# Shaping a minibinder against the Lactococcus arginine repressor

The starting design is a 72-residue minibinder that meets its target, the arginine repressor from Lactococcus, with a long helix and three strands. All structures and binding outcomes here come from computer prediction, and none has been measured in an experiment.

Target sequence: MKRDKRLEIIKEIVTNNKISTQEELQSLLLERGVEVTQATLSRDIRKLNIIKKRDKGESFYSFLTSGNSKINSDLQLYFYNFVISAKSVGALVVIRTKLGEADVLANALDDERDSRTDILGTIAGADTLLVICASEKAANILTAEIKYILLG

Starting binder sequence: SEFSEEELREIKEEKRLDKIGFALGEEFEKKHPKKPFTLEQHGTEFFVELEGKLYYFENVEQLRAFLEEASQ

Predicted complex (target, then binder):
Amino acid sequence: MKRDKRLEIIKEIVTNNKISTQEELQSLLLERGVEVTQATLSRDIRKLNIIKKRDKGESFYSFLTSGNSKINSDLQLYFYNFVISAKSVGALVVIRTKLGEADVLANALDDERDSRTDILGTIAGADTLLVICASEKAANILTAEIKYILLG
Amino acid sequence: SEFSEEELREIKEEKRLDKIGFALGEEFEKKHPKKPFTLEQHGTEFFVELEGKLYYFENVEQLRAFLEEASQ
């Protein structure tokens, strides 16, 4: 079975069905004449940007969609294009950026700081932006927002 | 079509975390049926939206600790 044809059949099945397990997806593929191992199916799911979601009492495979974010759309584009990674440590968020872009992100975040109580300040290096948050919880929430934007 | 040892280890771990993480989510929803709640698994990591706020967990142990605290 050619990979491209297999991937198209997976897309169709996930689009038209609420599927809770890889075993269920594998069974539906077999009904279509597609025999695939669980390991290959895992690779295919990752390739297609399919994630597992639980919502309103149901668990199912779904395609990535736009997430909730308090970060405005212009700043989201900056994060998506220039941020390599984000991680919280205590009340700090350590953001790794493309070289030379940390200052741009710091300035963009400073524009929102006066309207936000969760960010106390930022320090930018060449490729690292340190965000000082009001609390450990605030740092975790900000990190989650950034990471979700990077999924795209 | 060969899988590296590292890739196979990641796939196995993701499947293990799927079972644990989504069981935790189901248990939380049963205890708190009126709290808006979603759970997403991305590889070995998790995101939760609870009452309009987004949370990130590097692993299932962090997810478990969060859900236990939120149940209090």

The binder's first helix presents acidic side chains to the target's R43, R46, K52 and R54. Its first strand pairs with a target strand through backbone hydrogen bonds, from binder L39 and Q41 to target R54 and K52. Binder F47, L54 and Y56 rest on the target helix that carries A144 and Y148.

## 1. F22Y+H42L

What happens when the binder takes F22Y+H42L? Computed binding goes down sharply. In the starting design, binder F22 lies against target K52, K53 and R54, while binder H42 touches target I51, L64 and L151. The variant has no reliable placement, so neither the added hydroxyl nor the loss of the histidine ring can be singled out.

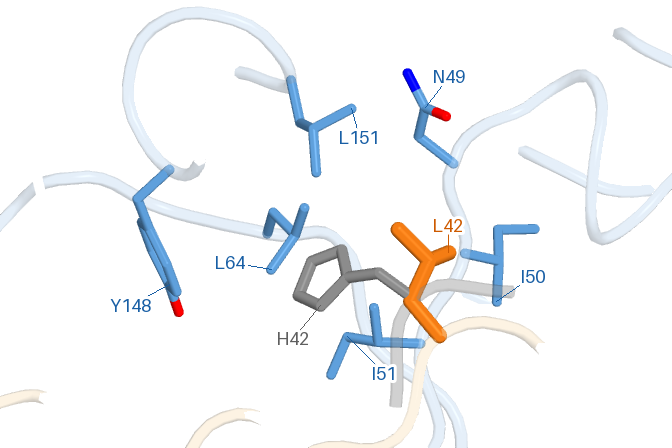
Binder H42L is shown with the old side chain in gray, the new one in orange, and target residues including I51, L64 and L151 in blue. The close-ups each come from a single predicted structure, whose polar contacts are dashed; only those that persist from model to model count as bonds in the text.

## 2. K15E+H42Y

How does K15E+H42Y compare with the starting design? Computed binding goes down. Binder K15, on the first helix, hydrogen-bonds to target Q38, and glutamate reverses its charge, while tyrosine puts a larger ring at position 42. Either could matter, but the modelled complex is too uncertain to show new contacts.

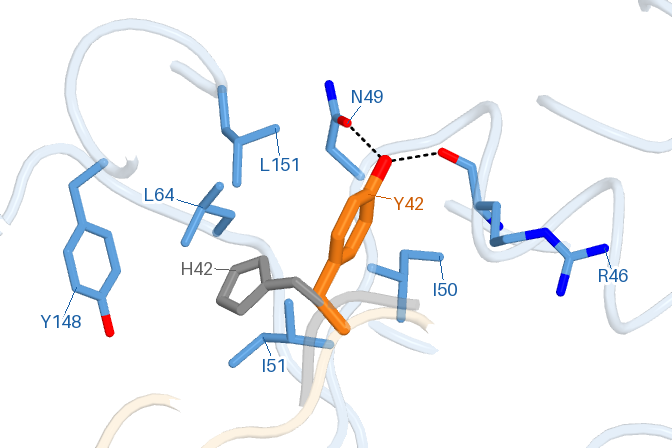
Binder H42Y is shown with target N49, I51, L64 and L151.

## 3. L54I

Does L54I, which trades leucine for its isomer, make a difference? It takes computed binding down. Binder L54, on the third strand, rests against target A144 and Y148. Isoleucine branches closer to the backbone and may fit there less well, although no dependable pose is available to check this.

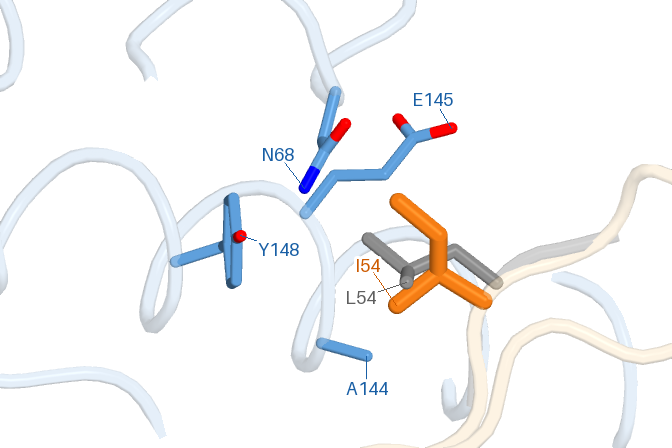
Binder L54I is shown with target N68, A144, E145 and Y148.

## 4. E7Y+T38Y

What do the two tyrosines of E7Y+T38Y do? Computed binding drops a long way. Binder E7 forms a salt bridge with target R43, which a neutral tyrosine cannot keep, and binder T38 sits against target D55. Lost charge and added bulk are both plausible causes, but the variant's position on the target is unresolved.

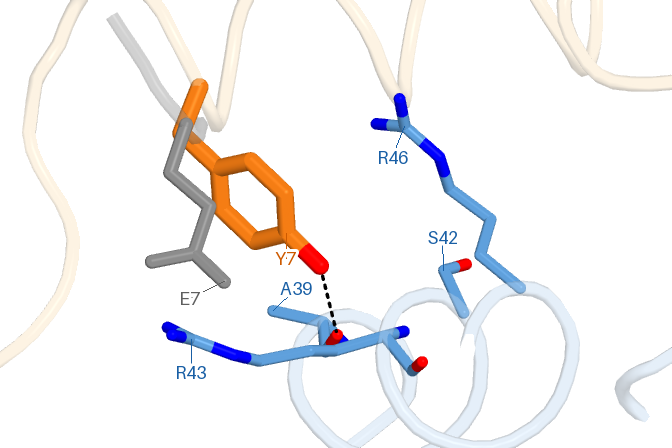
Binder E7Y is shown with target A39, S42, R43 and R46.

## 5. F3Q+H42M

How does the binder fare with F3Q+H42M? Computed binding goes down, and the starting design remains the best design so far. Binder F3, in the opening loop, covers target A39, T40 and R43. Glutamine offers less nonpolar surface there, and methionine swaps the ring at position 42 for a flexible chain. With no trustworthy pose, the cause stays open.

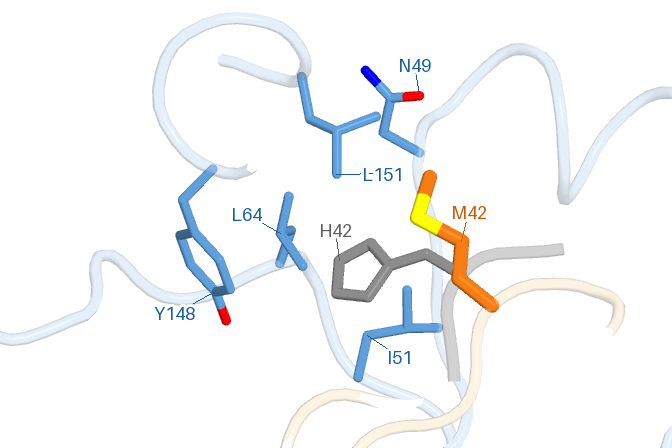
Binder H42M is shown with target I51, L64, Y148 and L151.

## 6. K15F+K53N

What follows when K15F+K53N removes two binder lysines? Computed binding goes up, and both replacements are carried forward. Binder position 15 exchanges a hydrogen bond to target Q38 for packing against target Q22. On the third strand, binder K53 only grazes target I141, whereas N53 settles against it. Neighboring binder L54 also gains contact with target E145. Closer packing may explain the gain, though the two replacements' shares cannot be separated.

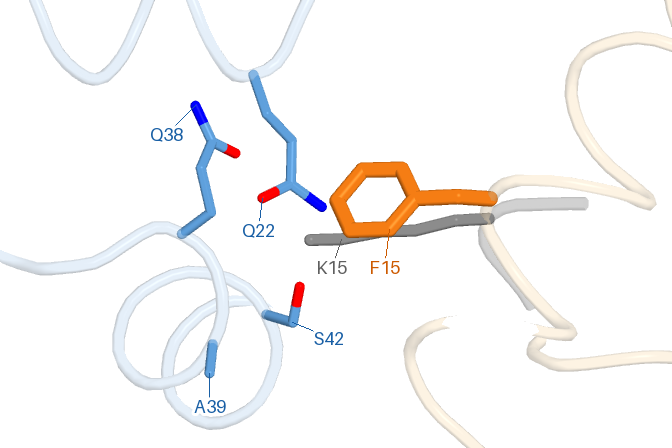
Binder K15F is shown with target Q22, Q38, A39 and S42.

## 7. E7H+E40R

What does E7H+E40R do to the best design so far? It sends computed binding steeply down. Binder E7 pairs with target R43, while binder E40 lies against target I51, K53 and Y148 and hydrogen-bonds to that tyrosine. Removing two acids and adding an arginine may suit this basic surface poorly, but the new side chains cannot be placed with confidence.

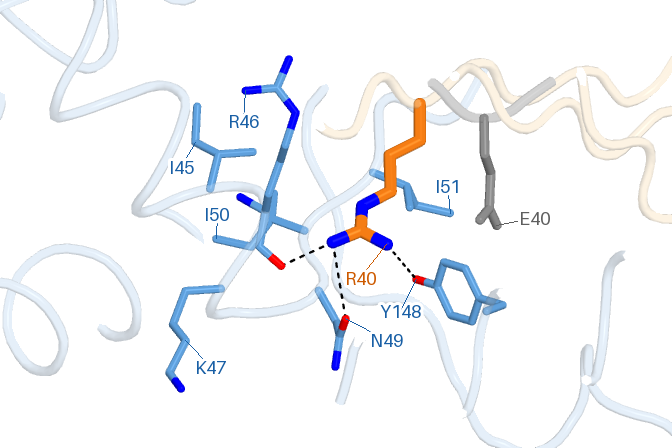
Binder E40R is shown with target R46, N49, I51 and Y148.

## 8. H42R+L54F

Which way does H42R+L54F move the prediction? Computed binding goes far down. Arginine brings a charge to where binder H42 meets the nonpolar target residues I51, L64 and L151. Phenylalanine adds bulk where binder L54 meets target A144, E145 and Y148. Either might disturb the fit, and no reliable complex emerges to decide between them.

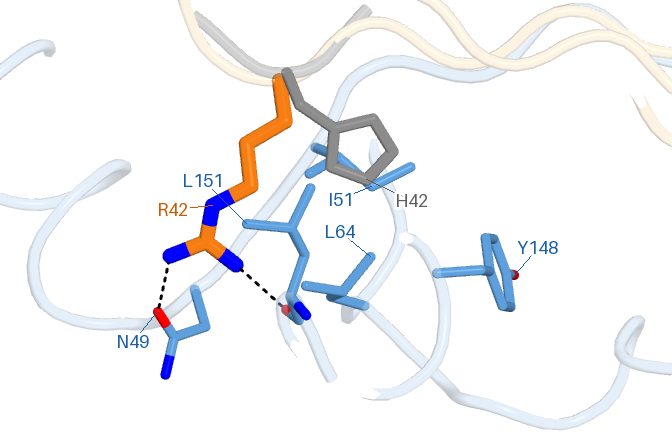
Binder H42R is shown with target N49, I51, L64 and L151.

## 9. E7D+E29R

What is the effect of E7D+E29R on the first helix? Computed binding goes down by a wide margin. Binder E29 forms a salt bridge with target R54 and a hydrogen bond to the backbone of target G57, so an arginine here could be repelled by R54. Aspartate at binder position 7 keeps the charge facing target R43 but shortens its reach. Both explanations are tentative because the variant's pose is uncertain.

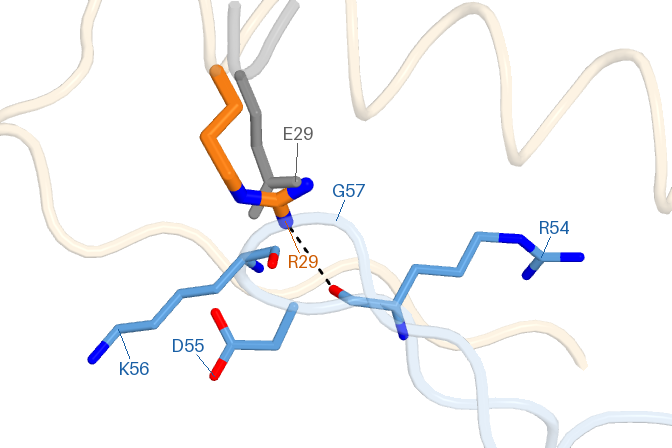
Binder E29R is shown with target R54, D55, K56 and G57.

## 10. L54I

How does L54I behave with K15F+K53N in place? Computed binding falls sharply. Binder L54 touches target A144, E145 and Y148, but I54 keeps only A144. Elsewhere, binder T38 trades packing for a hydrogen bond with target D55, and binder N53 gains a hydrogen bond to target K70. The replacement loses in both backgrounds, which suggests that leucine's shape matters against this target helix.

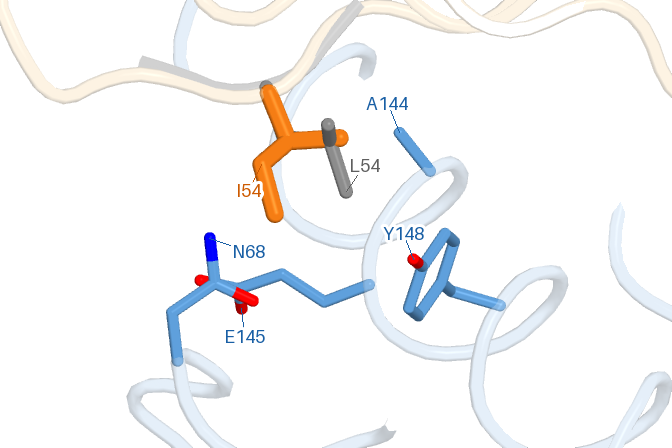
Binder L54I is shown beside target N68, A144, E145 and Y148.

## 11. E40I

What comes of E40I on the first strand? Computed binding goes up, making this variant the best design so far. Binder E40 contacts target I51, K53 and Y148, whereas I40 gives up the hydrogen bond to Y148 and nestles against target I51 and L64. Isoleucine favors strands and plausibly suits these nonpolar neighbors better than an acid does. Binder T38 and N53 also gain hydrogen bonds to target D55 and K70, respectively, and binder Y55 reaches target K137.

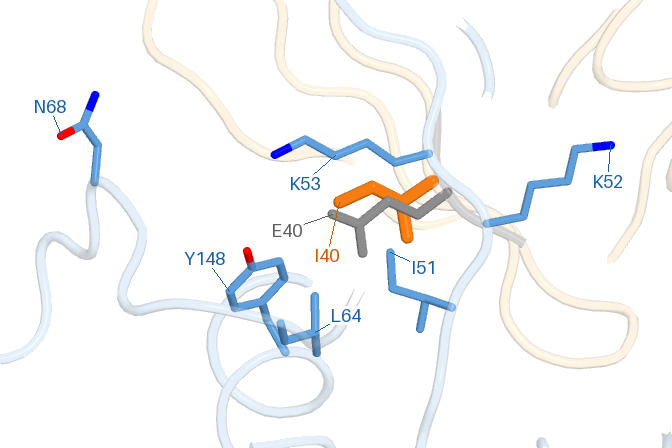
Binder E40I is shown with target I51, K53, L64 and Y148.

## 12. T38I

What does another isoleucine on that strand, T38I, do? Computed binding stays about level, and the replacement is not kept. Both side chains lie against target K53 and D55, but only threonine hydrogen-bonds to D55. That bond appears dispensable, or isoleucine makes up for its loss.

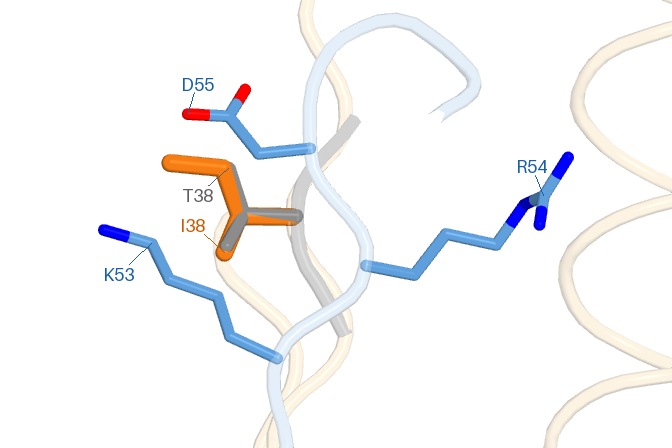
Binder T38I is shown with target K53, R54 and D55.

## 13. I40W

How does the larger side chain of I40W perform? Computed binding goes down. Binder I40 touches target I51 and L64, while W40 keeps I51 and exchanges L64 for target K53 and Y148. Binder F15 also loses a contact with target Q38. The bulky ring may shift how the binder sits, so hydrophobic character alone seems insufficient here.

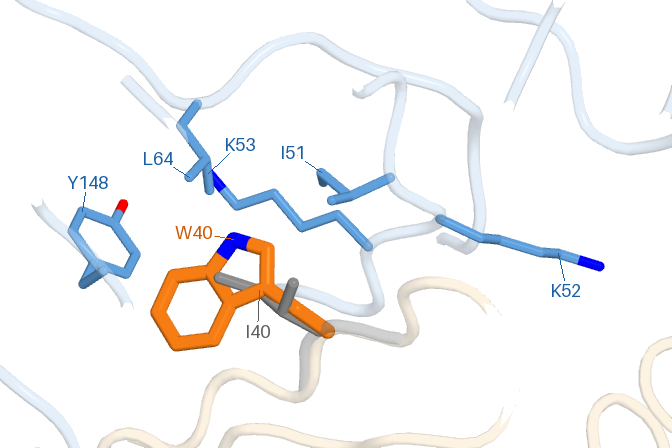
Binder I40W is shown with target I51, K53, L64 and Y148.

## 14. L17A+D18E

What results from the adjacent helix replacements L17A+D18E? Computed binding rises, and both join the best design so far. Binder position 17 has no lasting target contact before or after. Binder E18 keeps the packing and salt bridge that D18 makes with target K52 and adds a hydrogen bond to target Y61.

Nearby contacts rearrange: binder E10 moves its salt bridge from target R46 to R43, binder I11 gains contact with R43, and binder E2 and E7 lose their bonds to it. Glutamate's longer reach may help, but neither replacement is tested alone.

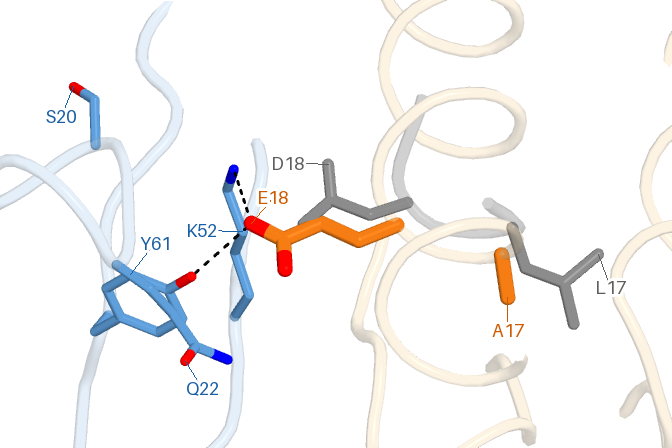
Binder L17A+D18E is shown with target S20, Q22, K52 and Y61.

## 15. F3N+L39Q

What happens when F3N+L39Q makes two nonpolar positions polar? The pair brings computed binding down. Binder F3 covers target A39, T40 and R43, whereas N3 only brushes A39 and R43. Binder E10 and I11 lose their contacts with R43 too. Binder Q39 keeps the backbone hydrogen bond to target R54. The visible losses cluster near position 3, although a cost from L39Q cannot be excluded.

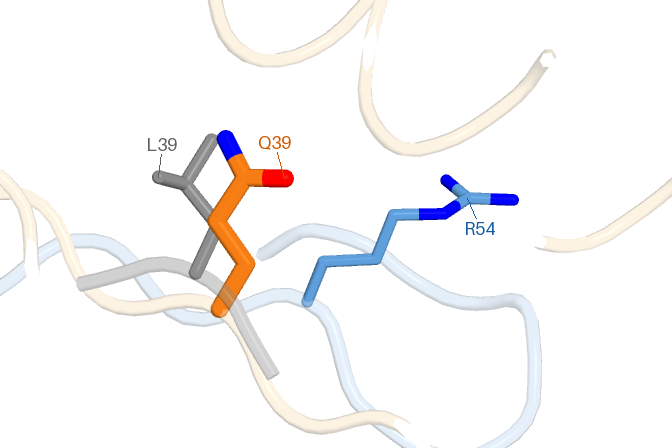
Binder L39Q is shown with target R54.

## 16. E18T+E29D

How do the shorter side chains of E18T+E29D compare? Computed binding is essentially unchanged, and the pair is not kept. Binder T18 still touches target K52 but lacks the salt bridge and the hydrogen bond to target Y61. Binder D29 retains the salt bridge to target R54 while losing the packing there and the bond to target G57. Binder F22 gains contact with target S59. The contacts do not readily explain why these losses cost so little.

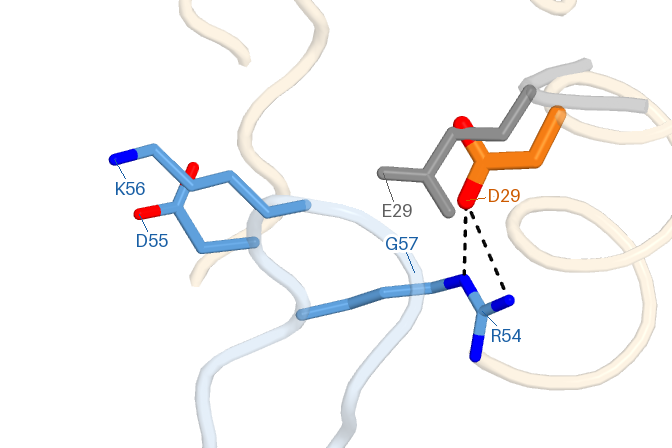
Binder E29D is shown with target R54, D55, K56 and G57.

## The resulting design and what the target favors

The best design overall carries K15F+L17A+D18E+E40I+K53N, and its computed binding is far above that of the start.

Final binder sequence: SEFSEEELREIKEEFRAEKIGFALGEEFEKKHPKKPFTLIQHGTEFFVELEGNLYYFENVEQLRAFLEEASQ

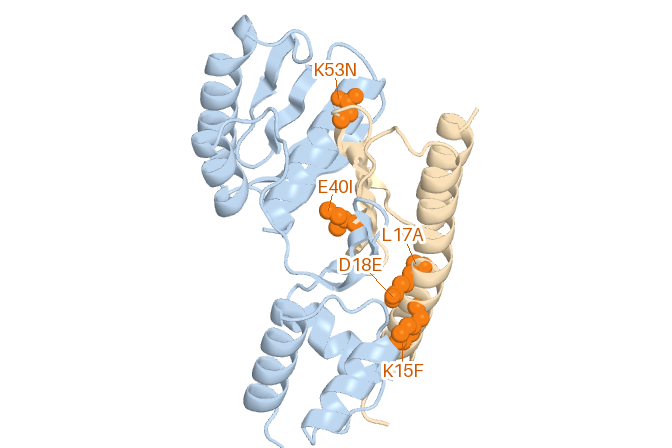
The whole final complex is shown with the target in pale blue, the binder in pale orange, and side chains that differ from the start as orange spheres.

The predictions favor an acidic helix face, with binder E10 and E14 at target R43, binder E18 at target K52, and binder E29 at target R54, although the charge at position 18 appears negotiable. Nonpolar binder residues F3, I11, F15 and F22 supply packing around these pairs.

On the strands, the favored design keeps backbone pairing through binder positions 39 and 41, a compact hydrophobic isoleucine at 40, and threonine or isoleucine at 38. Binder F47, N53, L54 and Y56 cover the target helix from I141 to L151, with leucine clearly preferred to isoleucine at 54.

The predictions argue against tryptophan at binder position 40. Less directly, since the evidence comes from paired replacements, they discourage arginine at 29 or 40, a polar amide at 3, and replacing H42 or E7.